# Antibody swaps around an arginine of an mRNA interferase

A loop arginine stands out on the target, an mRNA interferase from Actinomycetes. The starting antibody Fv surrounds it with aromatic rings, a salt bridge and a hydrogen bond from CDR-H3 and CDR-L1.

Target sequence: MSQSRLAPWQVWLVDFGNPVGHEEGGVRPAVVVGSTAHCRFPIGMAIVVPLTSRDRGLEHHVRIDSPASGLARPSWARTEDLTAVSTERFRRQQPLGTASSDEIARLSEWLREMVAFTP

Starting Fv: VH: QVQLVESGGGVVRPGRSLRLSCAASGFTFSKSKMNWVRQAPGKGLEWVAYIESSGNTKYYRDSVKGRFTISRDDSKNTLYLQMNSLRTEDTAVYYCARILDIKDDDGYVFWVIAVWGLGTTVTVSS VL: DIVMTQSPLSLSVTPGEPASISCRSSQSLVDGFGYINLDWYLQKPGHSPQLLIYLASRRFSGVPDRFSGSGSGTEYTLKISRVEAEDVGVYYCMQSLQFPYTFGQGTKLEIK

Predicted structure:
């Protein structure tokens, strides 16, 4: 039970379970996008964006391919699928890696478009 | 039409340096992830180093770490391997190799090392 | 580092007969999306390596369909259904799951 401490921009292997509708299901990588404060809440939850290895050519699917991410293939973060999951869904005791600064910048830009903030 | 051509190999004494070059043509070099792979005489293939397309991230096999530096000059479409403190066990043919993005019919993308140069020979002997 | 072990290291085949080469990894090569990161290369005499199979079983462009790959877990196989003279060379498996990328020792295929 010695999972590594959760932190923003880590890439974890996550079991999303059985999909409903057009959800992506099963075990796949995901990027933690919850803030440092959220990651430290003692509630066992993470806010994540799931990755796909399918390139649909959509601008809001942010490419994650840096070696620091620990991914074995080019991947796309589907920012519109931002969701919260229990950390019990994590399938490893350590993250695969961490997104690069350029990847983080692009993720941040698109997440601002996916979440309603006050004007 | 895609080509990788290595140069800069030669015969040197242990402790000396060489710089290998790999001239690239027929593809967008600045967007490509690149590798050096070597092969000692009569032996198998051995991965040496990797450089990301941005040039910011590099990886090395343990036996060359601290002695070899991979680098790139995108304005010249050229990959480099600076080899310092050469040892007899570094004797090999050195290949530069390109990682290719392959996209299948359904849009899934995979990395493969699919483009290899002709190789340049490095001999380190007394 | 992931250790890749090939067998046999040398193989003599009568033209037209099948050949089979095995590769074993020291750990699973399955990535987070469920793909097997195992590639096969052929190095013909006097040539640089060429890609044959990627993701354990997918033929690279231009590779004849007499070449096939399979495997699961830590055991992988390259098969040639009917060996031709042009298939002579050294075959390598390579894992591309993580750095450092690592190759098997090679299997030299010769024609009887």
């Amino acid at each position: 039970m010695s999972q590594s401490r959760l932190a923003p921009w880590q890439v974890w292997l996550v079991d999303f379970g059985n999909p409903v509708g057009h959800e992506e299901g099963g075990v796949r990588p995901a990027v933690v996008v919850g803030s440092t404060a959220h990651c430290r809440f003692p509630i066992g939850m993470a806010i994540v964006v799931p990755l796909t290895s399918r390139d649909r050519g959509l601008e809001h699917h942010v490419r994650i391919d840096s070696p620091a991410s620990g991914l074995a293939r080019p991947s796309w973060a589907r920012t519109e699928d931002l969701t919260a999951v229990s950390t019990e869904r994590f399938r490893r005791q350590q993250p695969l890696g961490t997104a690069s600064s350029d990847e983080i910048a692009r993720l941040s830009e698109w997440l601002r478009e996916m979440v309603a903030f006050t004007p | 039409q895609v080509q990788l051509v290595e140069s800069g190999g030669g015969v040197v004494r242990p402790g000396r340096s060489l710089r290998l070059s790999c001239a690239a043509s027929g593809f967008t070099f600045s967007k490509s992830k690149m590798n050096w792979v070597r092969q000692a005489p009569g032996k198998g293939l051995e991965w040496v180093a990797y450089i990301e397309s941005s040039g910011n991230t590099k990886y090395y096999r343990d036996s060359v770490k601290g002695r070899f530096t991979i680098s790139r000059d995108d304005s010249k479409n050229t990959l480099y391997l600076q080899m310092n403190s050469l040892r007899t066990e570094d004797t090999a043919v050195y290949y530069c190799a390109r990682i290719l993005d392959i996209k299948d019919d359904d849009g899934y993308v995979f990395w493969v090392i699919a483009v290899w140069g002709l190789g340049t020979t490095v001999t380190v002997s007394s | 580092d992931i250790v890749m072990t090939q067998s046999p290291l040398s193989l003599s085949v009568t033209p037209g007969e099948p050949a089979s080469i095995s590769c074993r990894s020291s750990q699973s090569l399955v990535d987070g999306f469920g793909y097997i990161n195992l590639d096969w290369y052929l190095q013909k005499p006097g040539h640089s390596p060429q890609l044959l199979i990627y993701l354990a079983s997918r033929r690279f462009s231009g590779v004849p369909d007499r070449f096939s790959g399979s495997g699961s877990g830590t055991e992988y196989t390259l098969k040639i259904s009917r060996v031709e003279a042009e298939d002579v060379g050294v075959y390598y498996c390579m894992q591309s799951l993580q750095f450092p990328y690592t190759f098997g020792q090679g299997t030299k295929l010769e024609i009887k």

All structures and binding effects here come from computation rather than measurement. Numbering is sequential along each chain, making that arginine target Arg73. Each candidate is compared with the parent, the best design so far.

## 1. Heavy-chain 103 and light-chain 32

Heavy-chain p.Lys103Asn / light-chain p.Gly32Trp is predicted to be strongly deleterious. The lysine forms a salt bridge with target Asp55, and the glycine grazes target Leu13, Val27, Arg28 and Pro29. The candidate has no reliable pose; lost charge, crowding or both may be responsible. The parent stays.

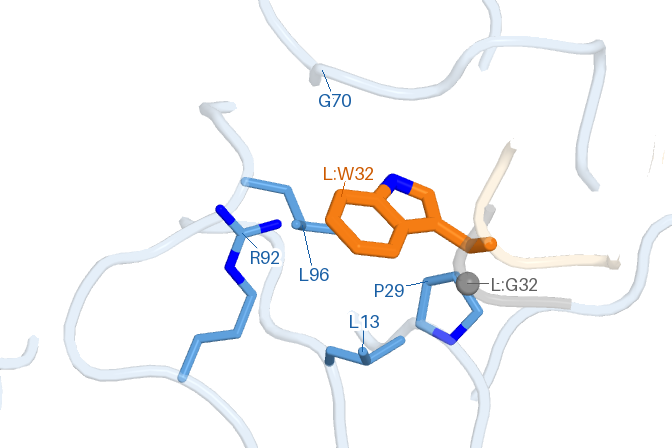
Light-chain p.Gly32Trp with target Leu13 and Pro29, showing the old side chain in gray, the new in orange and target residues in blue. These views use one predicted model apiece and draw its polar contacts as dashes; the text follows the consensus of the predictions, so the two can differ.

## 2. Heavy-chain 111

The swap heavy-chain p.Trp111Ile is predicted to be strongly deleterious and is dropped. Tryptophan rests against target Asp65, Ala72, Arg73 and Pro74, whereas isoleucine yields no dependable complex. A small branched side chain probably cannot span the surface that the indole covers.

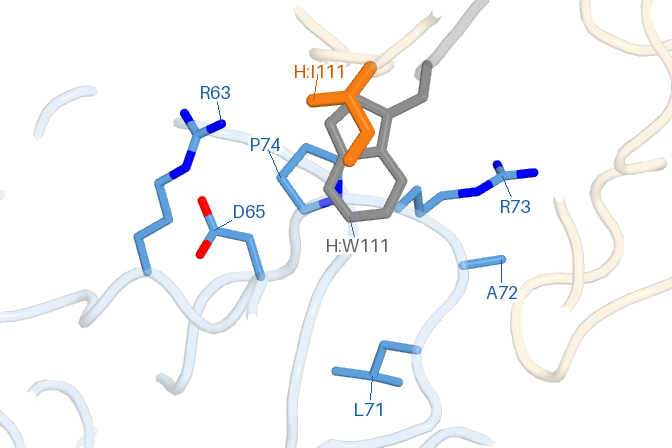
Heavy-chain p.Trp111Ile with target Asp65, Ala72, Arg73 and Pro74.

## 3. Heavy-chain 109 and light-chain 97

Together, heavy-chain p.Val109Leu / light-chain p.Leu97Ile are predicted to be strongly deleterious, so neither is kept. The parent's valine pairs its backbone with that of target Ser53 and packs against target Pro74 and Trp76. Light-chain Leu97 only brushes target Ala72. Disturbing the valine seems the likelier cause, but the candidate cannot be placed confidently and neither swap is isolated.

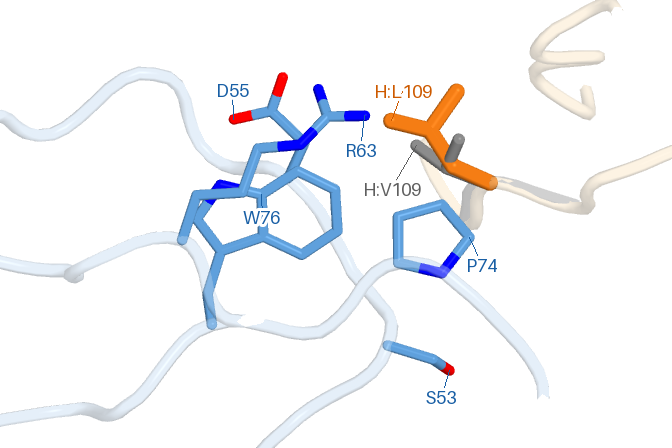
Heavy-chain p.Val109Leu with target Ser53, Pro74 and Trp76.

## 4. Heavy-chain 108 and light-chain 99

Heavy-chain p.Tyr108Asn / light-chain p.Phe99Tyr is predicted to be beneficial and becomes the parent. Heavy-chain Tyr108 lies against target Ser53 and Arg54; the smaller asparagine instead hydrogen-bonds to Ser53, which may suit this polar loop better. Either ring at light-chain 99 contacts target Pro67.

Elsewhere, heavy-chain Lys33 loses its hydrogen bond to the backbone of target Asp65, and heavy-chain Glu52 no longer holds a like charge near that aspartate.

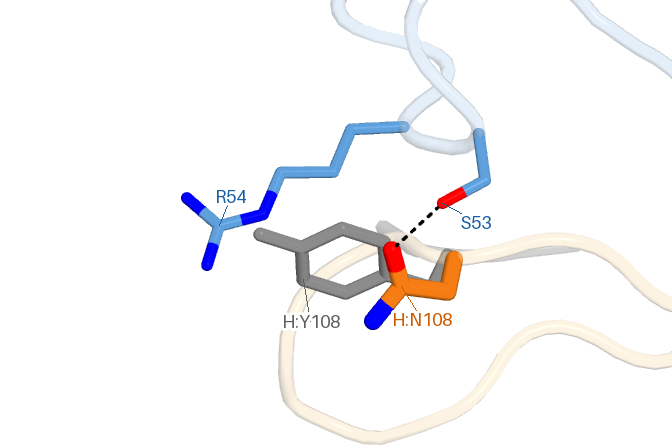
Heavy-chain p.Tyr108Asn with target Ser53 and Arg54.

## 5. Light-chain 97

Light-chain p.Leu97Asn is predicted to be roughly neutral, leaving the parent in place. Both side chains only skim target Ala72, which may be why trading hydrocarbon for an amide matters little.

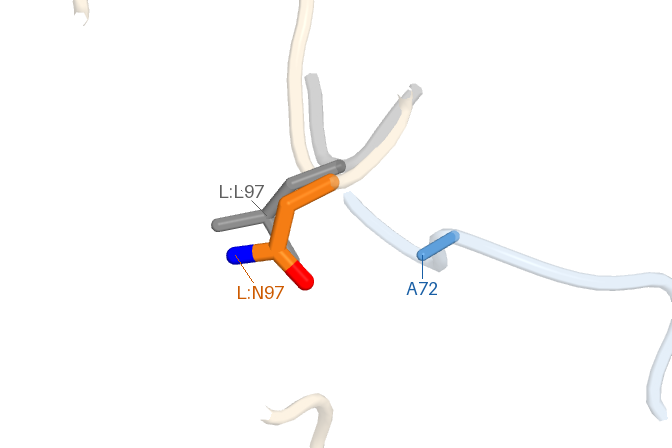
Light-chain p.Leu97Asn with target Ala72.

## 6. Heavy-chain 108 and light-chain 97

The pairing heavy-chain p.Asn108Tyr / light-chain p.Leu97Asn is predicted to be deleterious and is set aside. Tyrosine restores packing against target Ser53 and Arg54 but gives up the hydrogen bond to Ser53. Since the light-chain swap alone is about neutral, the loss probably comes from removing heavy-chain Asn108.

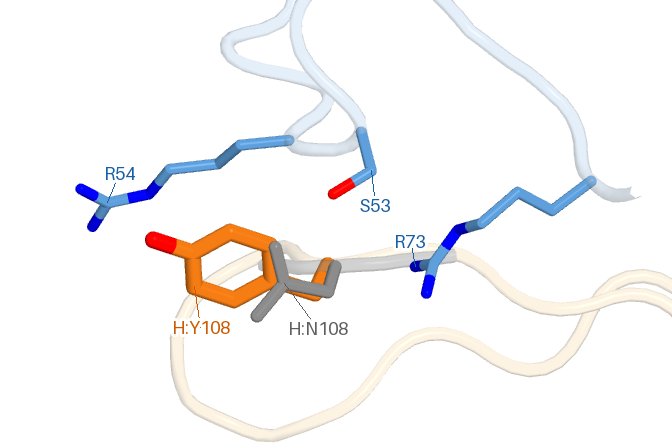
Heavy-chain p.Asn108Tyr with target Ser53, Arg54 and Arg73.

## 7. Heavy-chain 110

Heavy-chain p.Phe110Ser is predicted to be beneficial and is carried forward. Phenylalanine leans on target Arg73, while serine hydrogen-bonds to it. The arginine also gains a hydrogen bond from the heavy-chain Val109 backbone and loses one with light-chain Asn37. Removing the ring may let this hydrogen-bond donor reach acceptors in CDR-H3.

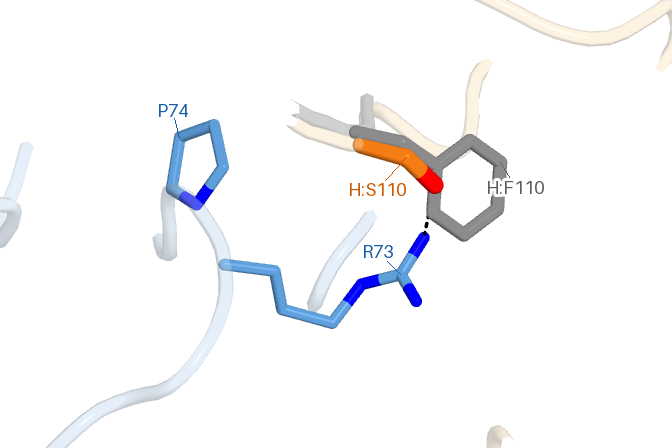
Heavy-chain p.Phe110Ser with target Arg73 and Pro74.

## 8. Light-chain 35

With light-chain p.Tyr35Leu, the effect is predicted to be beneficial, giving a new parent. Both residues pack against target Arg73, but with leucine, light-chain Asn37 regains its hydrogen bond to the arginine. A compact nonpolar neighbour may seat it better.

The gain comes despite lost salt bridges from heavy-chain Lys33 and Lys103 to target Asp65 and Asp55, respectively. Heavy-chain Tyr59 also loses a hydrogen bond to the target Ala68 backbone.

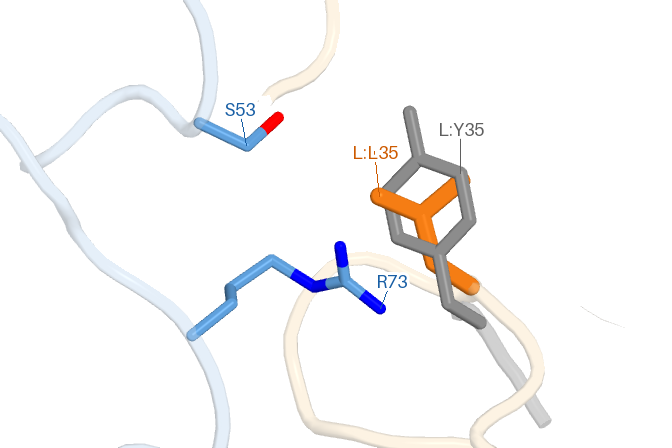
Light-chain p.Tyr35Leu with target Ser53 and Arg73.

## 9. Heavy-chain 33 and 111

Heavy-chain p.Lys33Gln / p.Trp111Ala is predicted to be strongly deleterious, and the parent stands. Position 33 merely trades a faint contact with target Asp65 for one with target Asp55. Alanine keeps no stable hold on the target, so losing the tryptophan's broad packing is the likelier cause.

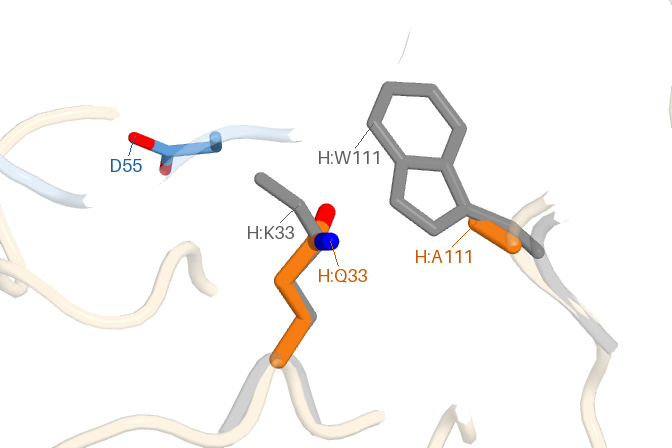
Heavy-chain p.Lys33Gln / p.Trp111Ala with target Asp55, the old binder laid onto the new pose.

## 10. Heavy-chain 52

Heavy-chain p.Glu52Trp is predicted to be deleterious and is not retained. Glutamate contacts target Pro67, and tryptophan extends that contact to target Asp65 and Ser66. However, heavy-chain Lys33 now lies near target Arg63, and repulsion between them may offset the added packing.

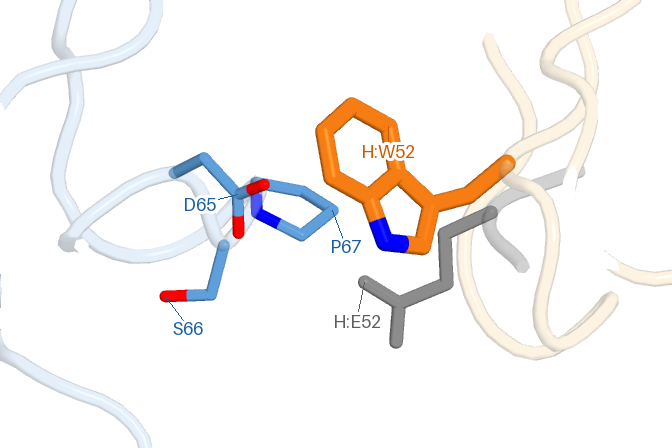
Heavy-chain p.Glu52Trp with target Asp65, Ser66 and Pro67.

## 11. Light-chain 35

The swap light-chain p.Leu35Gln is predicted to be strongly deleterious, so leucine stays. Glutamine still lies against target Arg73, and heavy-chain Lys33 even regains its salt bridge with target Asp65. The contacts do not explain the loss, although partly burying a polar amide could be costly.

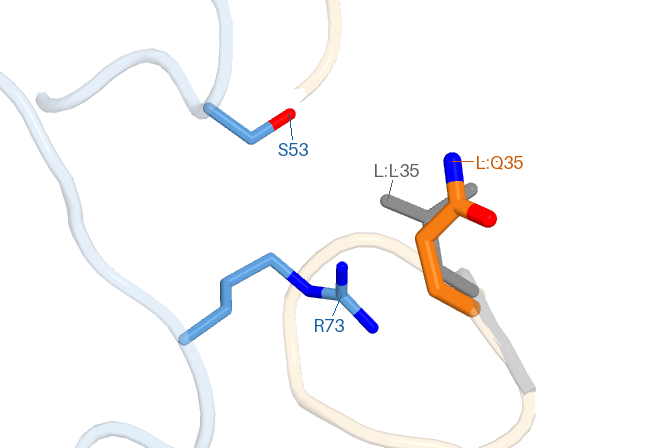
Light-chain p.Leu35Gln with target Ser53 and Arg73.

## 12. Heavy-chain 111

Heavy-chain p.Trp111Asp is predicted to be strongly deleterious and is discarded. No trustworthy pose emerges. Aspartate lacks the ring that covers target Ala72, Arg73 and Pro74, and it could also repel target Asp65.

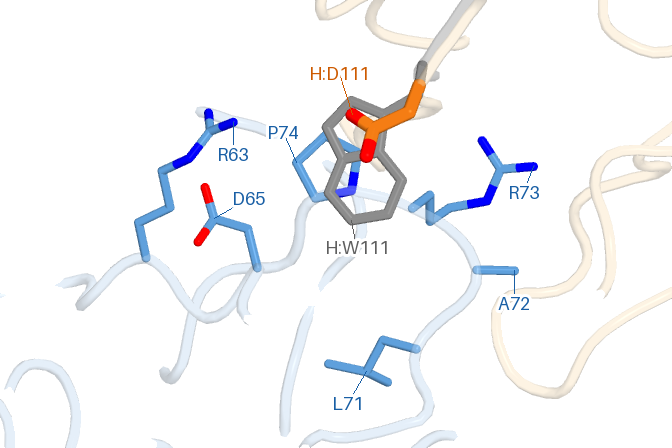
Heavy-chain p.Trp111Asp laid onto the parent's pose, with target Asp65, Ala72, Arg73 and Pro74.

## 13. Light-chain 35

For light-chain p.Leu35Glu, the effect is predicted to be strongly deleterious; the parent is unchanged. Like leucine, glutamate packs against target Arg73, forming no salt bridge despite its opposite charge. Light-chain Asn37 loses its hydrogen bond to the arginine, while heavy-chain Gly107 gains a backbone pairing with target Asp55. Alongside the glutamine result, this suggests a preference for nonpolar contact here.

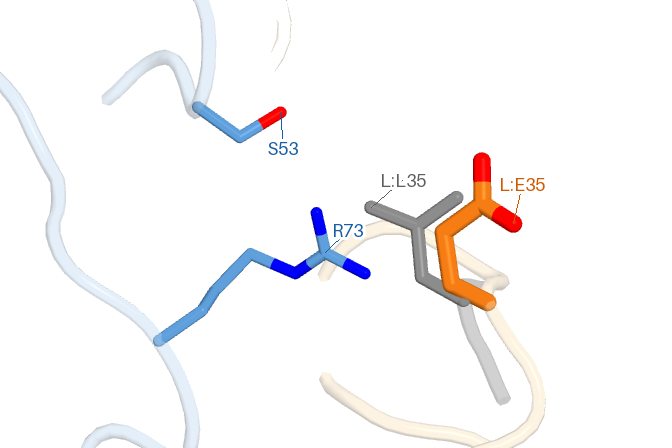
Light-chain p.Leu35Glu with target Ser53 and Arg73.

## 14. Heavy-chain 109 and light-chain 35

Heavy-chain p.Val109Thr / light-chain p.Leu35Tyr is predicted to be deleterious and goes no further. Both positions keep their contacts. Heavy-chain Lys33 gains a salt bridge with target Asp65 and light-chain Asp31 meets target Ala72, but light-chain Asn37 loses its bond to target Arg73. Undoing candidate 8 could account for the decline, leaving threonine's own effect unknown.

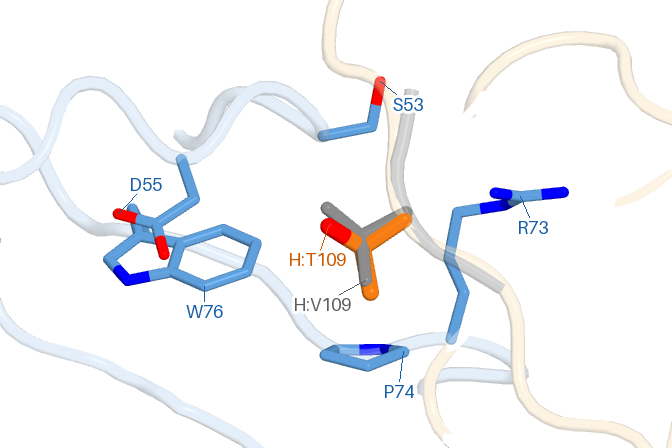
Heavy-chain p.Val109Thr with target Ser53, Arg73, Pro74 and Trp76.

## 15. Heavy-chain 50 and light-chain 33

In combination, heavy-chain p.Tyr50Val / light-chain p.Phe33Ile are predicted to be strongly deleterious, and both are dropped. Phenylalanine spans target Arg28, Pro29, Leu51, Thr52, Ser53, Arg73 and Ser75; isoleucine reaches only Arg28. Valine packs against target Pro67, which the tyrosine only grazes.

Heavy-chain Glu52 also approaches acidic target residues, including Asp65, and the heavy-chain Val109 backbone loses its bond to target Arg73. The missing phenyl ring is a plausible cause, though the swaps are not separated.

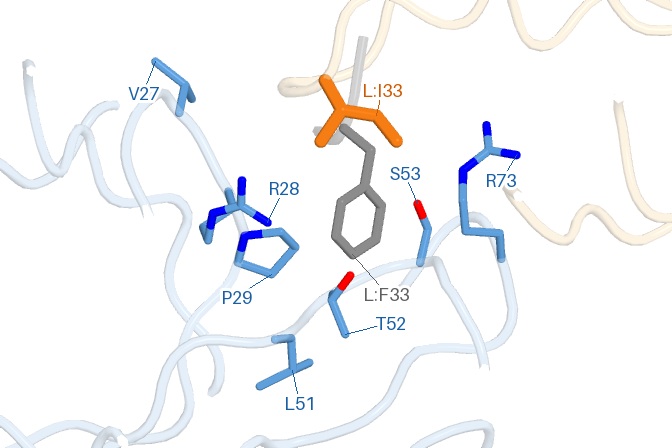
Light-chain p.Phe33Ile with target Arg28, Pro29, Leu51, Thr52, Ser53 and Arg73.

## 16. Heavy-chain 109

Heavy-chain p.Val109Tyr is predicted to be deleterious, so valine remains. Tyrosine preserves the backbone hydrogen bonds and the packing against target Pro74 and Trp76, and adds contact with target Asp55. These contacts leave the decline unexplained; the larger side chain may simply fit less comfortably.

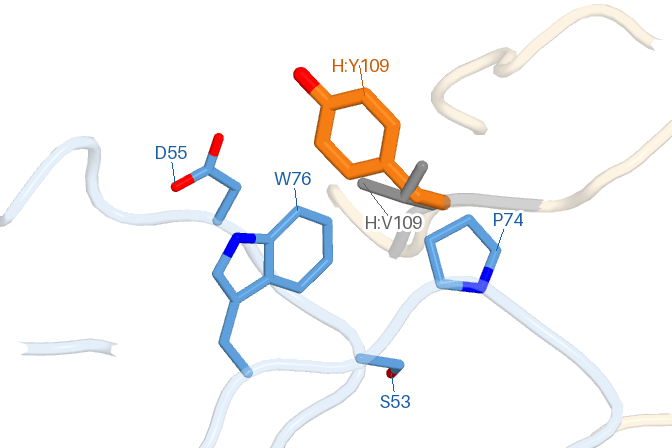
Heavy-chain p.Val109Tyr with target Ser53, Asp55, Pro74 and Trp76.

## 17. Heavy-chain 110 and 111

The double swap heavy-chain p.Ser110Tyr / p.Trp111Asp is predicted to be strongly deleterious and is not adopted. It removes both the serine that hydrogen-bonds to target Arg73 and the tryptophan that packs against it, and no reliable pose results. The aspartate alone has a similar outcome in candidate 12, so tyrosine's share cannot be judged.

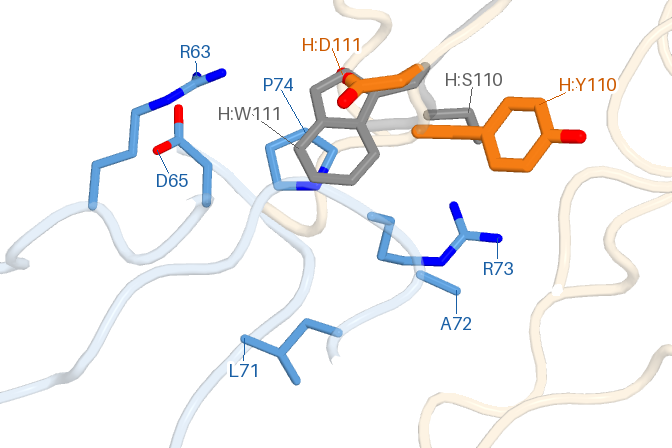
Heavy-chain p.Ser110Tyr / p.Trp111Asp laid onto the parent's pose, with target Asp65, Ala72, Arg73 and Pro74.

## The resulting design

Candidate 8 is the best overall and is predicted to be a large improvement on the start. It carries heavy-chain p.Tyr108Asn / p.Phe110Ser and light-chain p.Tyr35Leu / p.Phe99Tyr, the last of which is never tested alone.

Final Fv: VH: QVQLVESGGGVVRPGRSLRLSCAASGFTFSKSKMNWVRQAPGKGLEWVAYIESSGNTKYYRDSVKGRFTISRDDSKNTLYLQMNSLRTEDTAVYYCARILDIKDDDGNVSWVIAVWGLGTTVTVSS VL: DIVMTQSPLSLSVTPGEPASISCRSSQSLVDGFGLINLDWYLQKPGHSPQLLIYLASRRFSGVPDRFSGSGSGTEYTLKISRVEAEDVGVYYCMQSLQYPYTFGQGTKLEIK

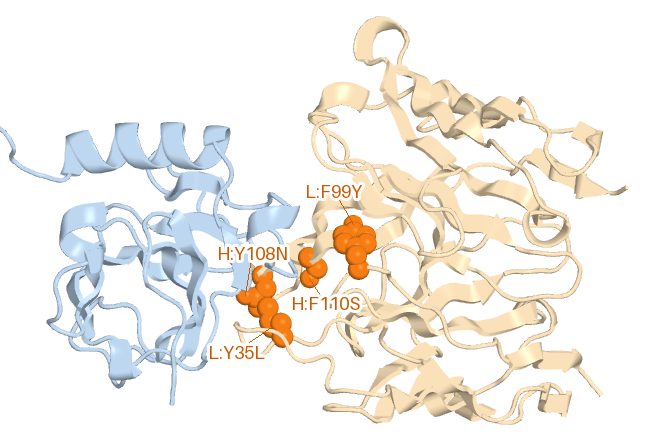
The final complex, with the target in pale blue, the binder in pale orange and side chains that differ from the start as orange spheres.

## What this target wants

The predictions favor enclosing target Arg73 with both polar partners and nonpolar walls. Light-chain Asp31 supplies the salt bridge, while light-chain Asn37, heavy-chain Ser110 and the heavy-chain Val109 backbone supply hydrogen bonds. For the walls, they favor tryptophan at heavy-chain 111, leucine at light-chain 35 and, less certainly, phenylalanine at light-chain 33.

Nearby, they favor a small hydrogen-bonding residue at heavy-chain 108 for target Ser53, and a compact valine at heavy-chain 109 against target Pro74 and Trp76. The modelled interface also includes a salt bridge from heavy-chain Asp101 to target Arg63, and heavy-chain Glu52, Thr57 and Tyr59 around target Pro67.

The predictions argue against shrinking heavy-chain Trp111, putting glutamine or glutamate at light-chain 35, and placing bulky rings at heavy-chain 52 or 108 to 110, even where a ring touches more of the target.